The target is small ribosomal subunit protein uS9: MPAKGPLQSVQVFGRKKTATAVAHCKRGNGLIKVNGRPLEMVEPATLQYKLLEPVLLLGKERFAGVDIRVRVKGGGHVAQIYAIRQAISKALVAYYQKYVDEASKKEIKDILIQYDRTLLVADPRRCESKKFGGPGARARYQKSYR

The starting design is a 68-residue minibinder: GEEEEEALERALEVIAEVVSASPLSPETKQAMLAMARRFAIESGYPLRPDEGVDLVEAMIELHEEENQ

Backbone model:
Amino acid sequence: MPAKGPLQSVQVFGRKKTATAVAHCKRGNGLIKVNGRPLEMVEPATLQYKLLEPVLLLGKERFAGVDIRVRVKGGGHVAQIYAIRQAISKALVAYYQKYVDEASKKEIKDILIQYDRTLLVADPRRCESKKFGGPGARARYQKSYR
Amino acid sequence: GEEEEEALERALEVIAEVVSASPLSPETKQAMLAMARRFAIESGYPLRPDEGVDLVEAMIELHEEENQ
């Protein structure tokens, strides 16, 4: 329990098509959860390794000092996976920039970008036109005050 | 374009409404609103209102998890 100062945390976002992920990264013990479940429990299982890419590329030791919690909403299963992996990647980079050092952050960032730029940068490809907006926005927004 | 600006404004309005209606402290509401505005502006393309609702709901769920 070495917490002598304010809690070290960052909050970042990942996005793919219509899927939105929010990640909260704080000092911790290497926990990664998505929608309250361990990272290994996210469906579909056939895409689980996509979620593990940031961890496998950077090594568990770089994640060992943080807890990352993600909530993902919207989009389909594949889009959600990509949004989550982006959120996790951005969270670690932001945490290292704010609370570790710039050299470590640059190393992490370079590794991720060299492997797959979409881990850190949004893919602007969006398949649906705004012209088909549809009526759902009003109904969803009334639901939100629960 | 103008359509993109309108979509962003609608998303920000929905975000503000959802945050205002939530049972959170004023300090937490201000922080969430600021972060949601940053996300809506930083995206390479504008958020739709339903994506704005999704964003705020996700942030509220994370806040609730931290308080458990």
């Amino acid at each position: 329990m070495p917490a002598k100062g304010p809690l070290q945390s960052v909050q970042v976002f990942g996005r793919k098509k219509t899927a939105t992920a929010v990640a909260h990264c704080k000092r911790g013990n290497g926990l990664i959860k998505v929608n309250g479940r361990p990272l290994e429990m996210v469906e579909p299982a056939t895409l689980q390794y996509k979620l593990l890419e940031p961890v496998l590329l950077l090594g568990k030791e770089r994640f060992a000092g943080v807890d990352i919690r993600v909530r993902v909403k919207g989009g389909g299963h594949v889009a959600q996976i990509y949004a989550i992996r982006q959120a996790i990647s951005k969270a670690l980079v932001a945490y290292y920039q704010k609370y570790v050092d710039e050299a470590s952050k640059k190393e992490i960032k370079d590794i991720l970008i060299q492997y797959d730029r979409t881990l850190l940068v949004a893919d602007p490809r969006r398949c649906e036109s705004k012209k088909f907006g549809g009526p759902g926005a009003r109904a969803r927004y009334q639901k939100s005050y629960r | 374009g103008e359509e993109e600006e309108e979509a962003l404004e609608r998303a920000l309005e929905v975000i503000a409404e959802v945050v205002s209606a939530s049972p959170l402290s004023p300090e937490t509401k201000q922080a969430m609103l600021a972060m949601a505005r940053r996300f809506a502006i930083e995206s390479g393309y504008p958020l739709r209102p339903d994506e704005g609702v999704d964003l705020v709901e996700a942030m509220i769920e994370l806040h609730e998890e931290e308080n458990q």

The site lies across the target's strands and neighbouring loops. Target Phe13, Thr20 and Val22 offer a packing surface, bordered by basic side chains that include Arg15, Arg69, Arg71 and Lys73. The binder meets it with helix 2, helix 3 and the loop between them. All structures and binding effects described here are computed, and none comes from an experiment. Each round makes substitutions in the template, meaning the best binder so far.

Round 1. What does E4A+L55F+E61D+E65R do to the starting design?

Prediction: The modelled interaction gets much weaker, and the binder has no reliable placement. Binder Glu61 and Glu65 originally form salt bridges with the target's Arg69, Arg71 and Lys73 cluster, so shortening one and reversing the other's charge probably hurts. Phenylalanine may also crowd target Thr20, where binder Leu55 rests. These effects cannot be separated, and the template stays.

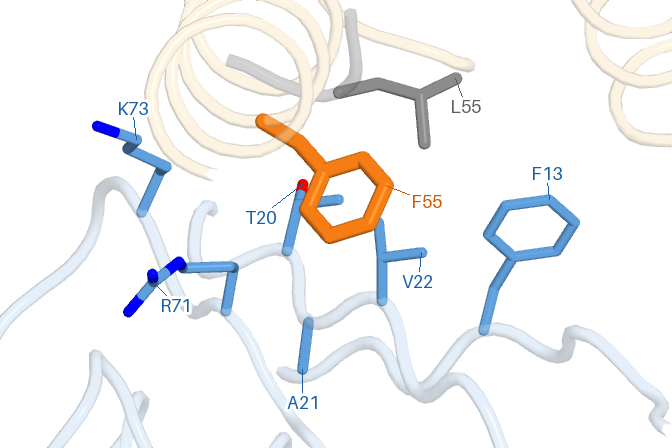
L55F overlaid on the earlier pose near target Phe13, Thr20 and Val22, with the old side chain gray, the new one orange and target residues blue. Only one of the repeated predictions is pictured each time, with dashes for its possible hydrogen bonds; some don't hold up in repeat predictions, and the text doesn't count them.

Round 2. How does Y45R, in the binder's loop, fare?

Prediction: Predicted binding is about unchanged, and the substitution is not kept. Like tyrosine, arginine lies against target Arg15 and hydrogen-bonds to the backbone of target Lys17. Those retained contacts may explain why it is tolerated, although it brings two positive charges together and gives up packing on target Pro124 and Arg126.

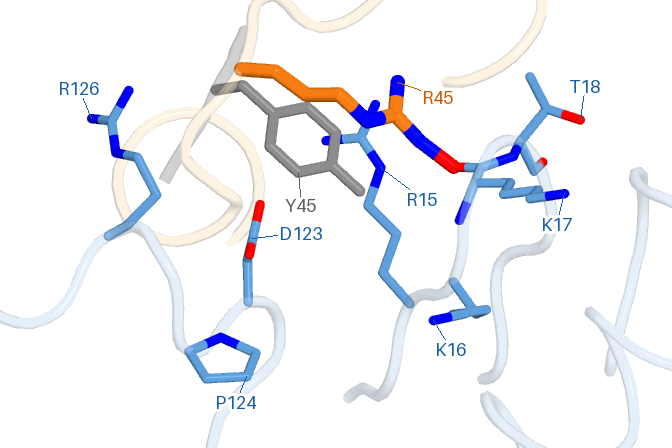
Y45R beside target Arg15, Lys17, Pro124 and Arg126.

Round 3. What follows from F39I+Y45V+P49D?

Prediction: This set is predicted to be harmful and is dropped. Binder Phe39 in helix 2 touches target Phe13, Arg15 and Thr20, whereas Ile39 finds no lasting partner. Binder Val45 only grazes Arg15, position 49 stays off the interface, and the binder shifts. The shorter, beta-branched side chains may be unable to hold the original arrangement.

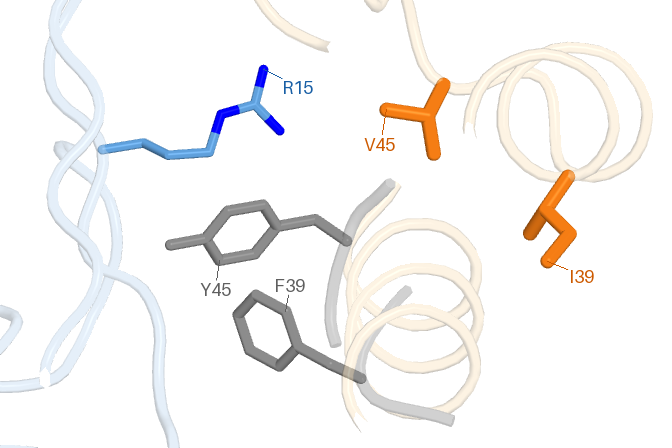
Y45V and F39I near target Arg15, with the old binder overlaid on the new pose.

Round 4. What is the effect of Y45D+R48D+E57F+M59V?

Prediction: Predicted binding is reduced, so the template stands. Binder Asp45 merely brushes target Arg15 and the loop around target Arg126, despite its complementary charge. The binder moves, and its Met35 leaves target Gln11. Binder Phe57 gains packing on target Lys73 and Tyr141, and Val59 still meets target Val22, which suggests that the trouble lies in the binder's loop.

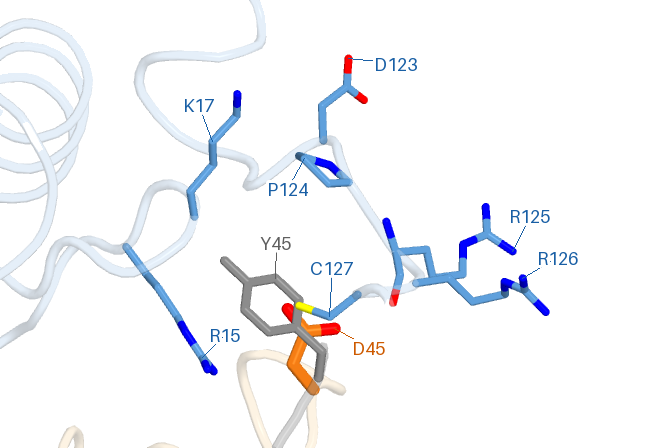
Y45D with target Arg15, Arg125, Arg126 and Cys127.

Round 5. How does the design respond to M35E+G44D+E51Q+D54N?

Prediction: Predicted binding is improved, and this becomes the template. Binder Gln51 trades salt bridges with target Arg15 and Arg126 for hydrogen bonds to Arg15 and the Lys17 backbone. Binder Asn54 adds a hydrogen bond to the backbone of target Thr18, Glu35 adds one to target Gln11, and Asp44 reaches target Ala122. Amides can donate hydrogen bonds as well as accept them, which may suit this exposed backbone, though no single substitution can be credited.

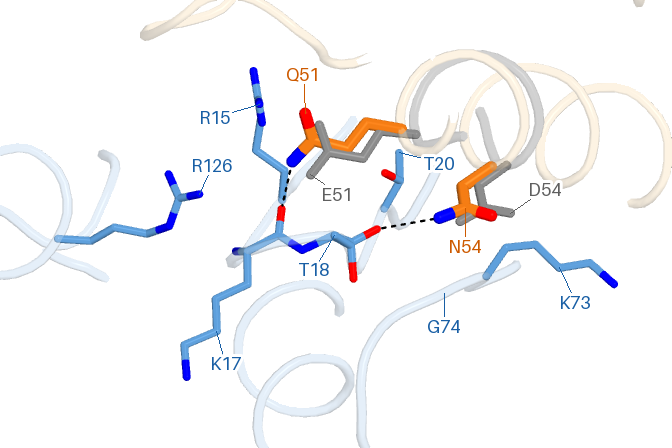
E51Q and D54N among target Arg15, Lys17, Thr18 and Lys73.

Round 6. What happens with E65M in helix 3?

Prediction: The modelled interaction gets weaker, and glutamate stays. Methionine rests against target Arg71 but cannot form the salt bridges that binder Glu65 makes with target Arg69 and Arg71. Nonpolar contact appears to be a poor replacement for negative charge here.

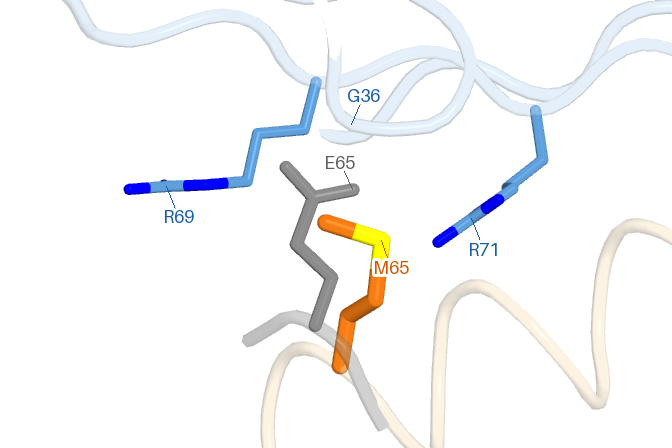
E65M next to target Gly36, Arg69 and Arg71.

Round 7. What about E61L+E65M?

Prediction: Predicted binding is weaker, and neither substitution is retained. Binder Leu61 still lies along target Arg71 and Lys73, and Met65 along Arg71, but both positions lose their salt bridges. Because E65M is unfavorable alone, this says little about leucine at position 61.

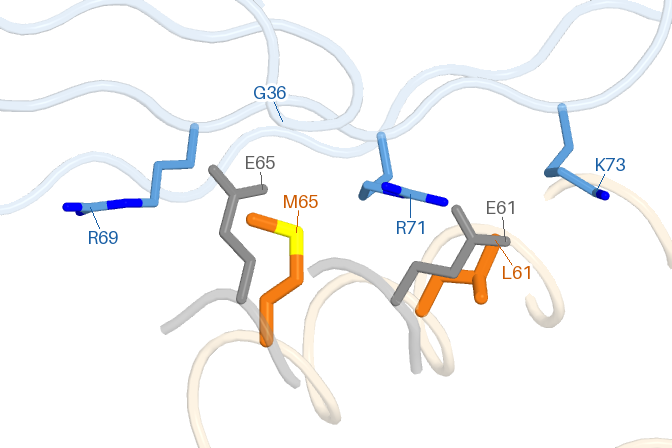
E65M and E61L facing target Arg69, Arg71 and Lys73.

Round 8. Where does F39L+E61A lead?

Prediction: The pair is predicted to be helpful and is carried forward. Binder Leu39 keeps only target Phe13 among its former partners, but binder Ser43 and Leu47 now also meet that ring, and binder Arg38 hydrogen-bonds to the backbone of target Gln11. Binder Ala61 still touches target Arg71, without the salt bridges to it and Lys73. A better fit around Phe13 may outweigh the lost charge pairing, although the two changes are not tested apart.

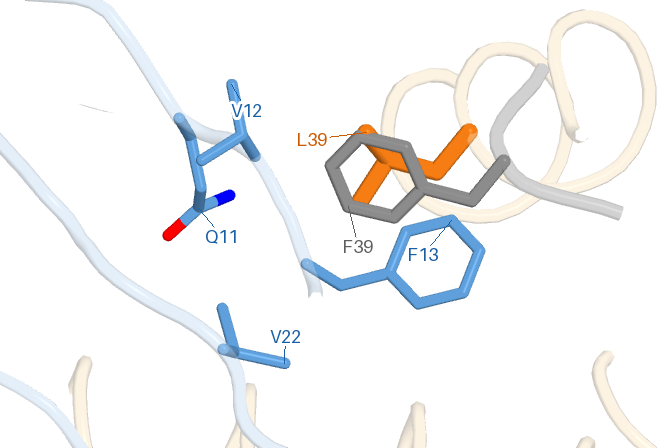
F39L with target Gln11, Val12, Phe13 and Val22.

Round 9. What comes of Y45L+L47D+Q51E+N54D?

Prediction: Predicted binding is sharply reduced, with no dependable bound arrangement, and the set is discarded. In the template, binder Leu47 sits against target Phe13 and Arg15, where a short, charged aspartate would probably pack poorly. The set also removes the binder's Tyr45 ring and both amides that bond to the target backbone at Lys17 and Thr18. Any of these could contribute.

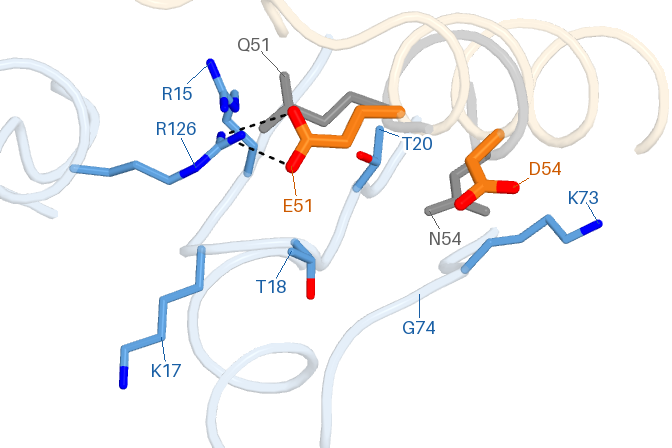
Q51E and N54D near target Arg15, Lys17, Thr18 and Lys73.

Round 10. How does the loop substitution S43A turn out?

Prediction: The modelled interaction gets stronger, and Ala43 joins the template. Both serine and alanine touch target Phe13, so the contacts show no obvious cause. Serine's hydrogen bond to target Arg15 has been absent since round 8, and removing a hydroxyl with no target partner plausibly suits the aromatic surface.

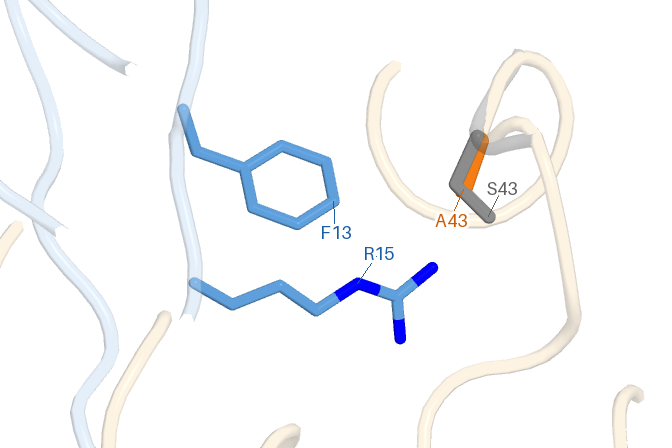
S43A by target Phe13 and Arg15, with the old binder overlaid on the new pose.

Round 11. What does E65H do?

Prediction: It is predicted to be very harmful and is rejected. The variant cannot be placed with confidence, so its contacts are unknown. Binder Glu65 forms a salt bridge with target Arg71 in the template, and a mostly neutral histidine would lose that attraction, consistent with a need for an acid here.

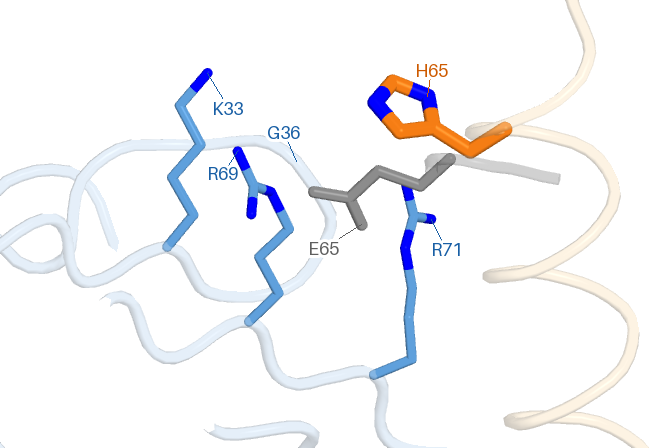
E65H overlaid on the earlier pose, near target Lys33, Arg69 and Arg71.

Round 12. What results from R38T+R48Q+A61E?

Prediction: Predicted binding is weaker, leaving the template in place. Binder Glu61 regains its salt bridges to target Arg71 and Lys73, and Gln48 removes a positive charge near target Arg126. However, binder Thr38 loses the hydrogen bond to the target's Gln11 backbone, and some helix 3 packing disappears. Those losses may matter more than the added salt bridges.

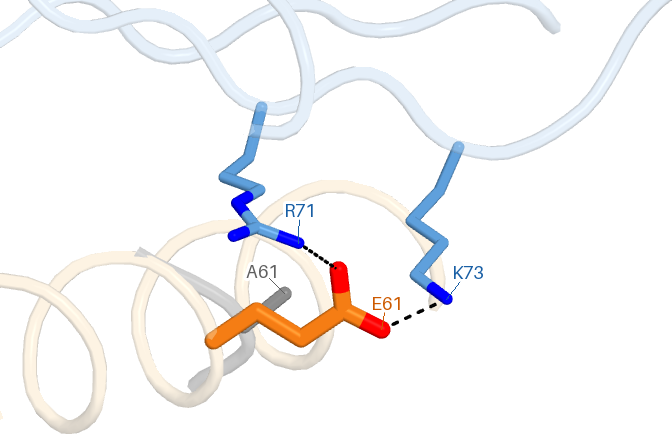
A61E alongside target Arg71 and Lys73.

Round 13. How does L47K+A58E+A61V compare?

Prediction: The modelled interaction gets far weaker, no convincing pose emerges, and the set is dropped. Binder Ala58 fits against target Val22, Arg71 and Lys73, where glutamate may lack room. Binder Lys47 would bring positive charge to target Phe13 and Arg15, while Val61 adds bulk by target Arg71. Which matters most is unresolved.

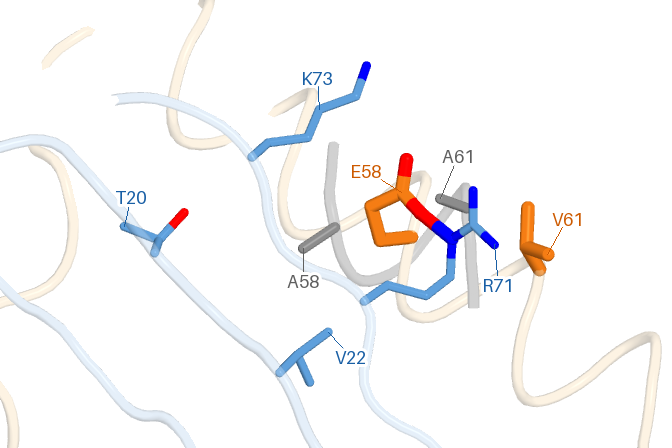
A58E and A61V with target Thr20, Val22, Arg71 and Lys73.

Round 14. What is the outcome of E5D+E9F+M32V+R48Q?

Prediction: The combination is predicted to be harmless but brings no clear gain and is not adopted. Binder positions 5, 9 and 32 have no persistent target contact before or after. Binder Gln48 removes the like charge near target Arg126, which suggests that this repulsion costs little.

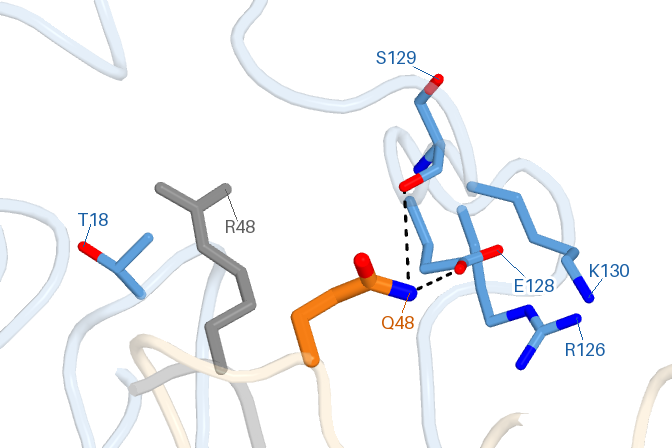
R48Q near target Arg126, Glu128 and Lys130.

Round 15. What happens with G1S+M32I+P49E?

Prediction: Predicted binding is stronger, and all three enter the template. None of these binder positions, at the N-terminus, in helix 2 and at the start of helix 3, steadily touches the target in either form. The contacts do not explain the gain.

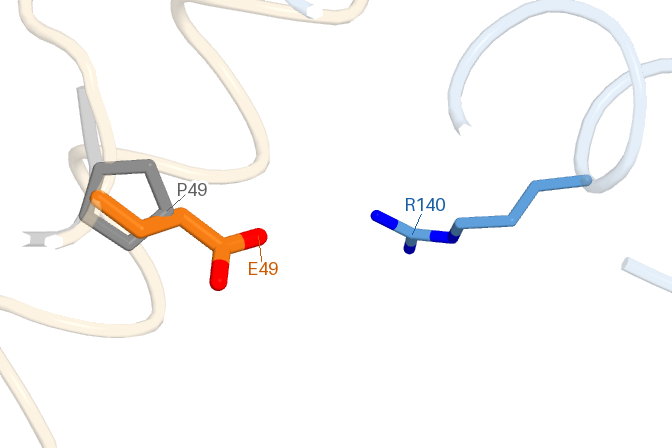
P49E shown with target Arg140.

Round 16. How does E42G+Y45R+E64Y fare?

Prediction: Predicted binding is essentially unchanged, and the template is retained. Binder Arg45 preserves the backbone hydrogen bond to target Arg15 but loses tyrosine's other hydrogen bond and its packing on target Arg15, Ala122 and Cys127. Binder positions 42 and 64 remain out of steady contact.

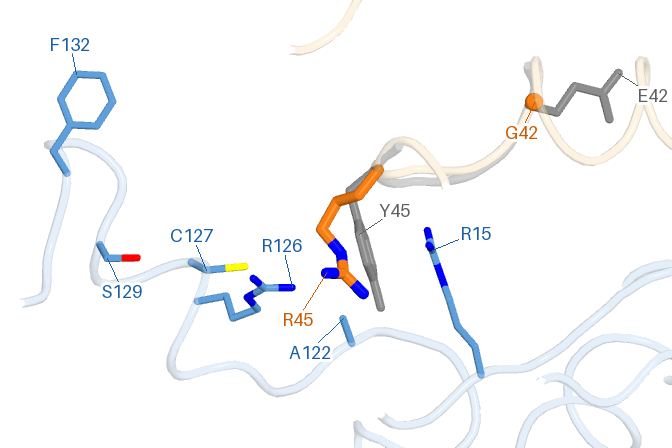
Y45R and E42G with target Arg15, Ala122, Arg126 and Cys127.

Round 17. What does Y45R do alone on this template?

Prediction: It is predicted to be harmless, with no clear benefit, so tyrosine stays. Binder Arg45 keeps the backbone hydrogen bond to target Arg15 and touches target Cys127. That bond needs no particular side chain, and arginine's length may let it replace some of the ring's packing despite the neighbouring positive charge.

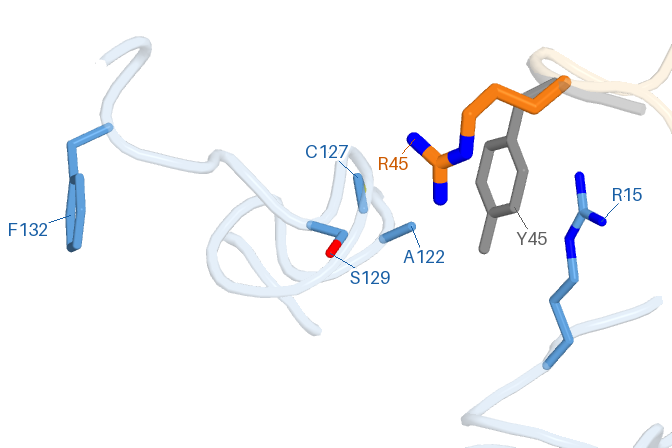
Y45R among target Arg15, Ala122, Cys127 and Phe132.

The best design overall comes from round 15: SEEEEEALERALEVIAEVVSASPLSPETKQAILAEARRLAIEADYPLREDQGVNLVEAMIALHEEENQ

It carries G1S+M32I+M35E+F39L+S43A+G44D+P49E+E51Q+D54N+E61A. Its predicted binding is much stronger than that of the starting design, and its interface is modelled with confidence.

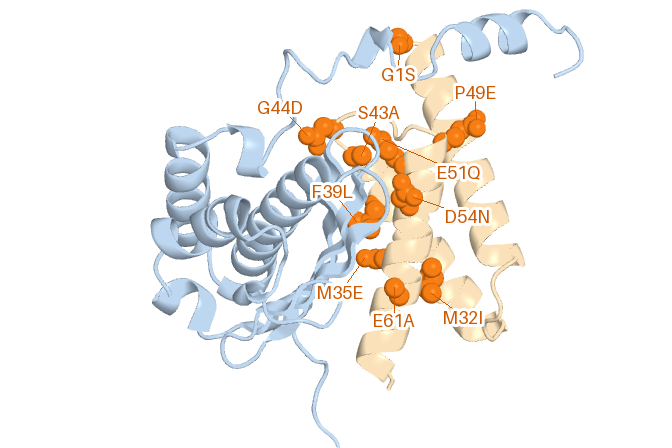
The whole final complex, with the target pale blue, the binder pale orange and side chains that differ from the start as orange spheres.

Against this target, the predictions favor a nonpolar centre with polar partners around it. Binder Leu39, Ala43, Leu47 and Leu55 gather on target Phe13, while binder Ala58, Met59 and Leu62 cover target Val22. Binder Arg38 and the amides Gln51 and Asn54 hydrogen-bond to the target backbone, though the evidence for them comes from combined substitutions. At binder position 45, beside target Arg15, either tyrosine or arginine serves. The clearest individual preferences are alanine over serine at position 43 and glutamate at position 65, facing target Arg69 and Arg71.

The predictions argue against removing that acid and, less directly, against shorter side chains at position 45, charge at 47 or 58, and extra bulk at 55. They also suggest that a basic surface does not call for acids everywhere, since the best design has neutral residues at positions 51, 54 and 61.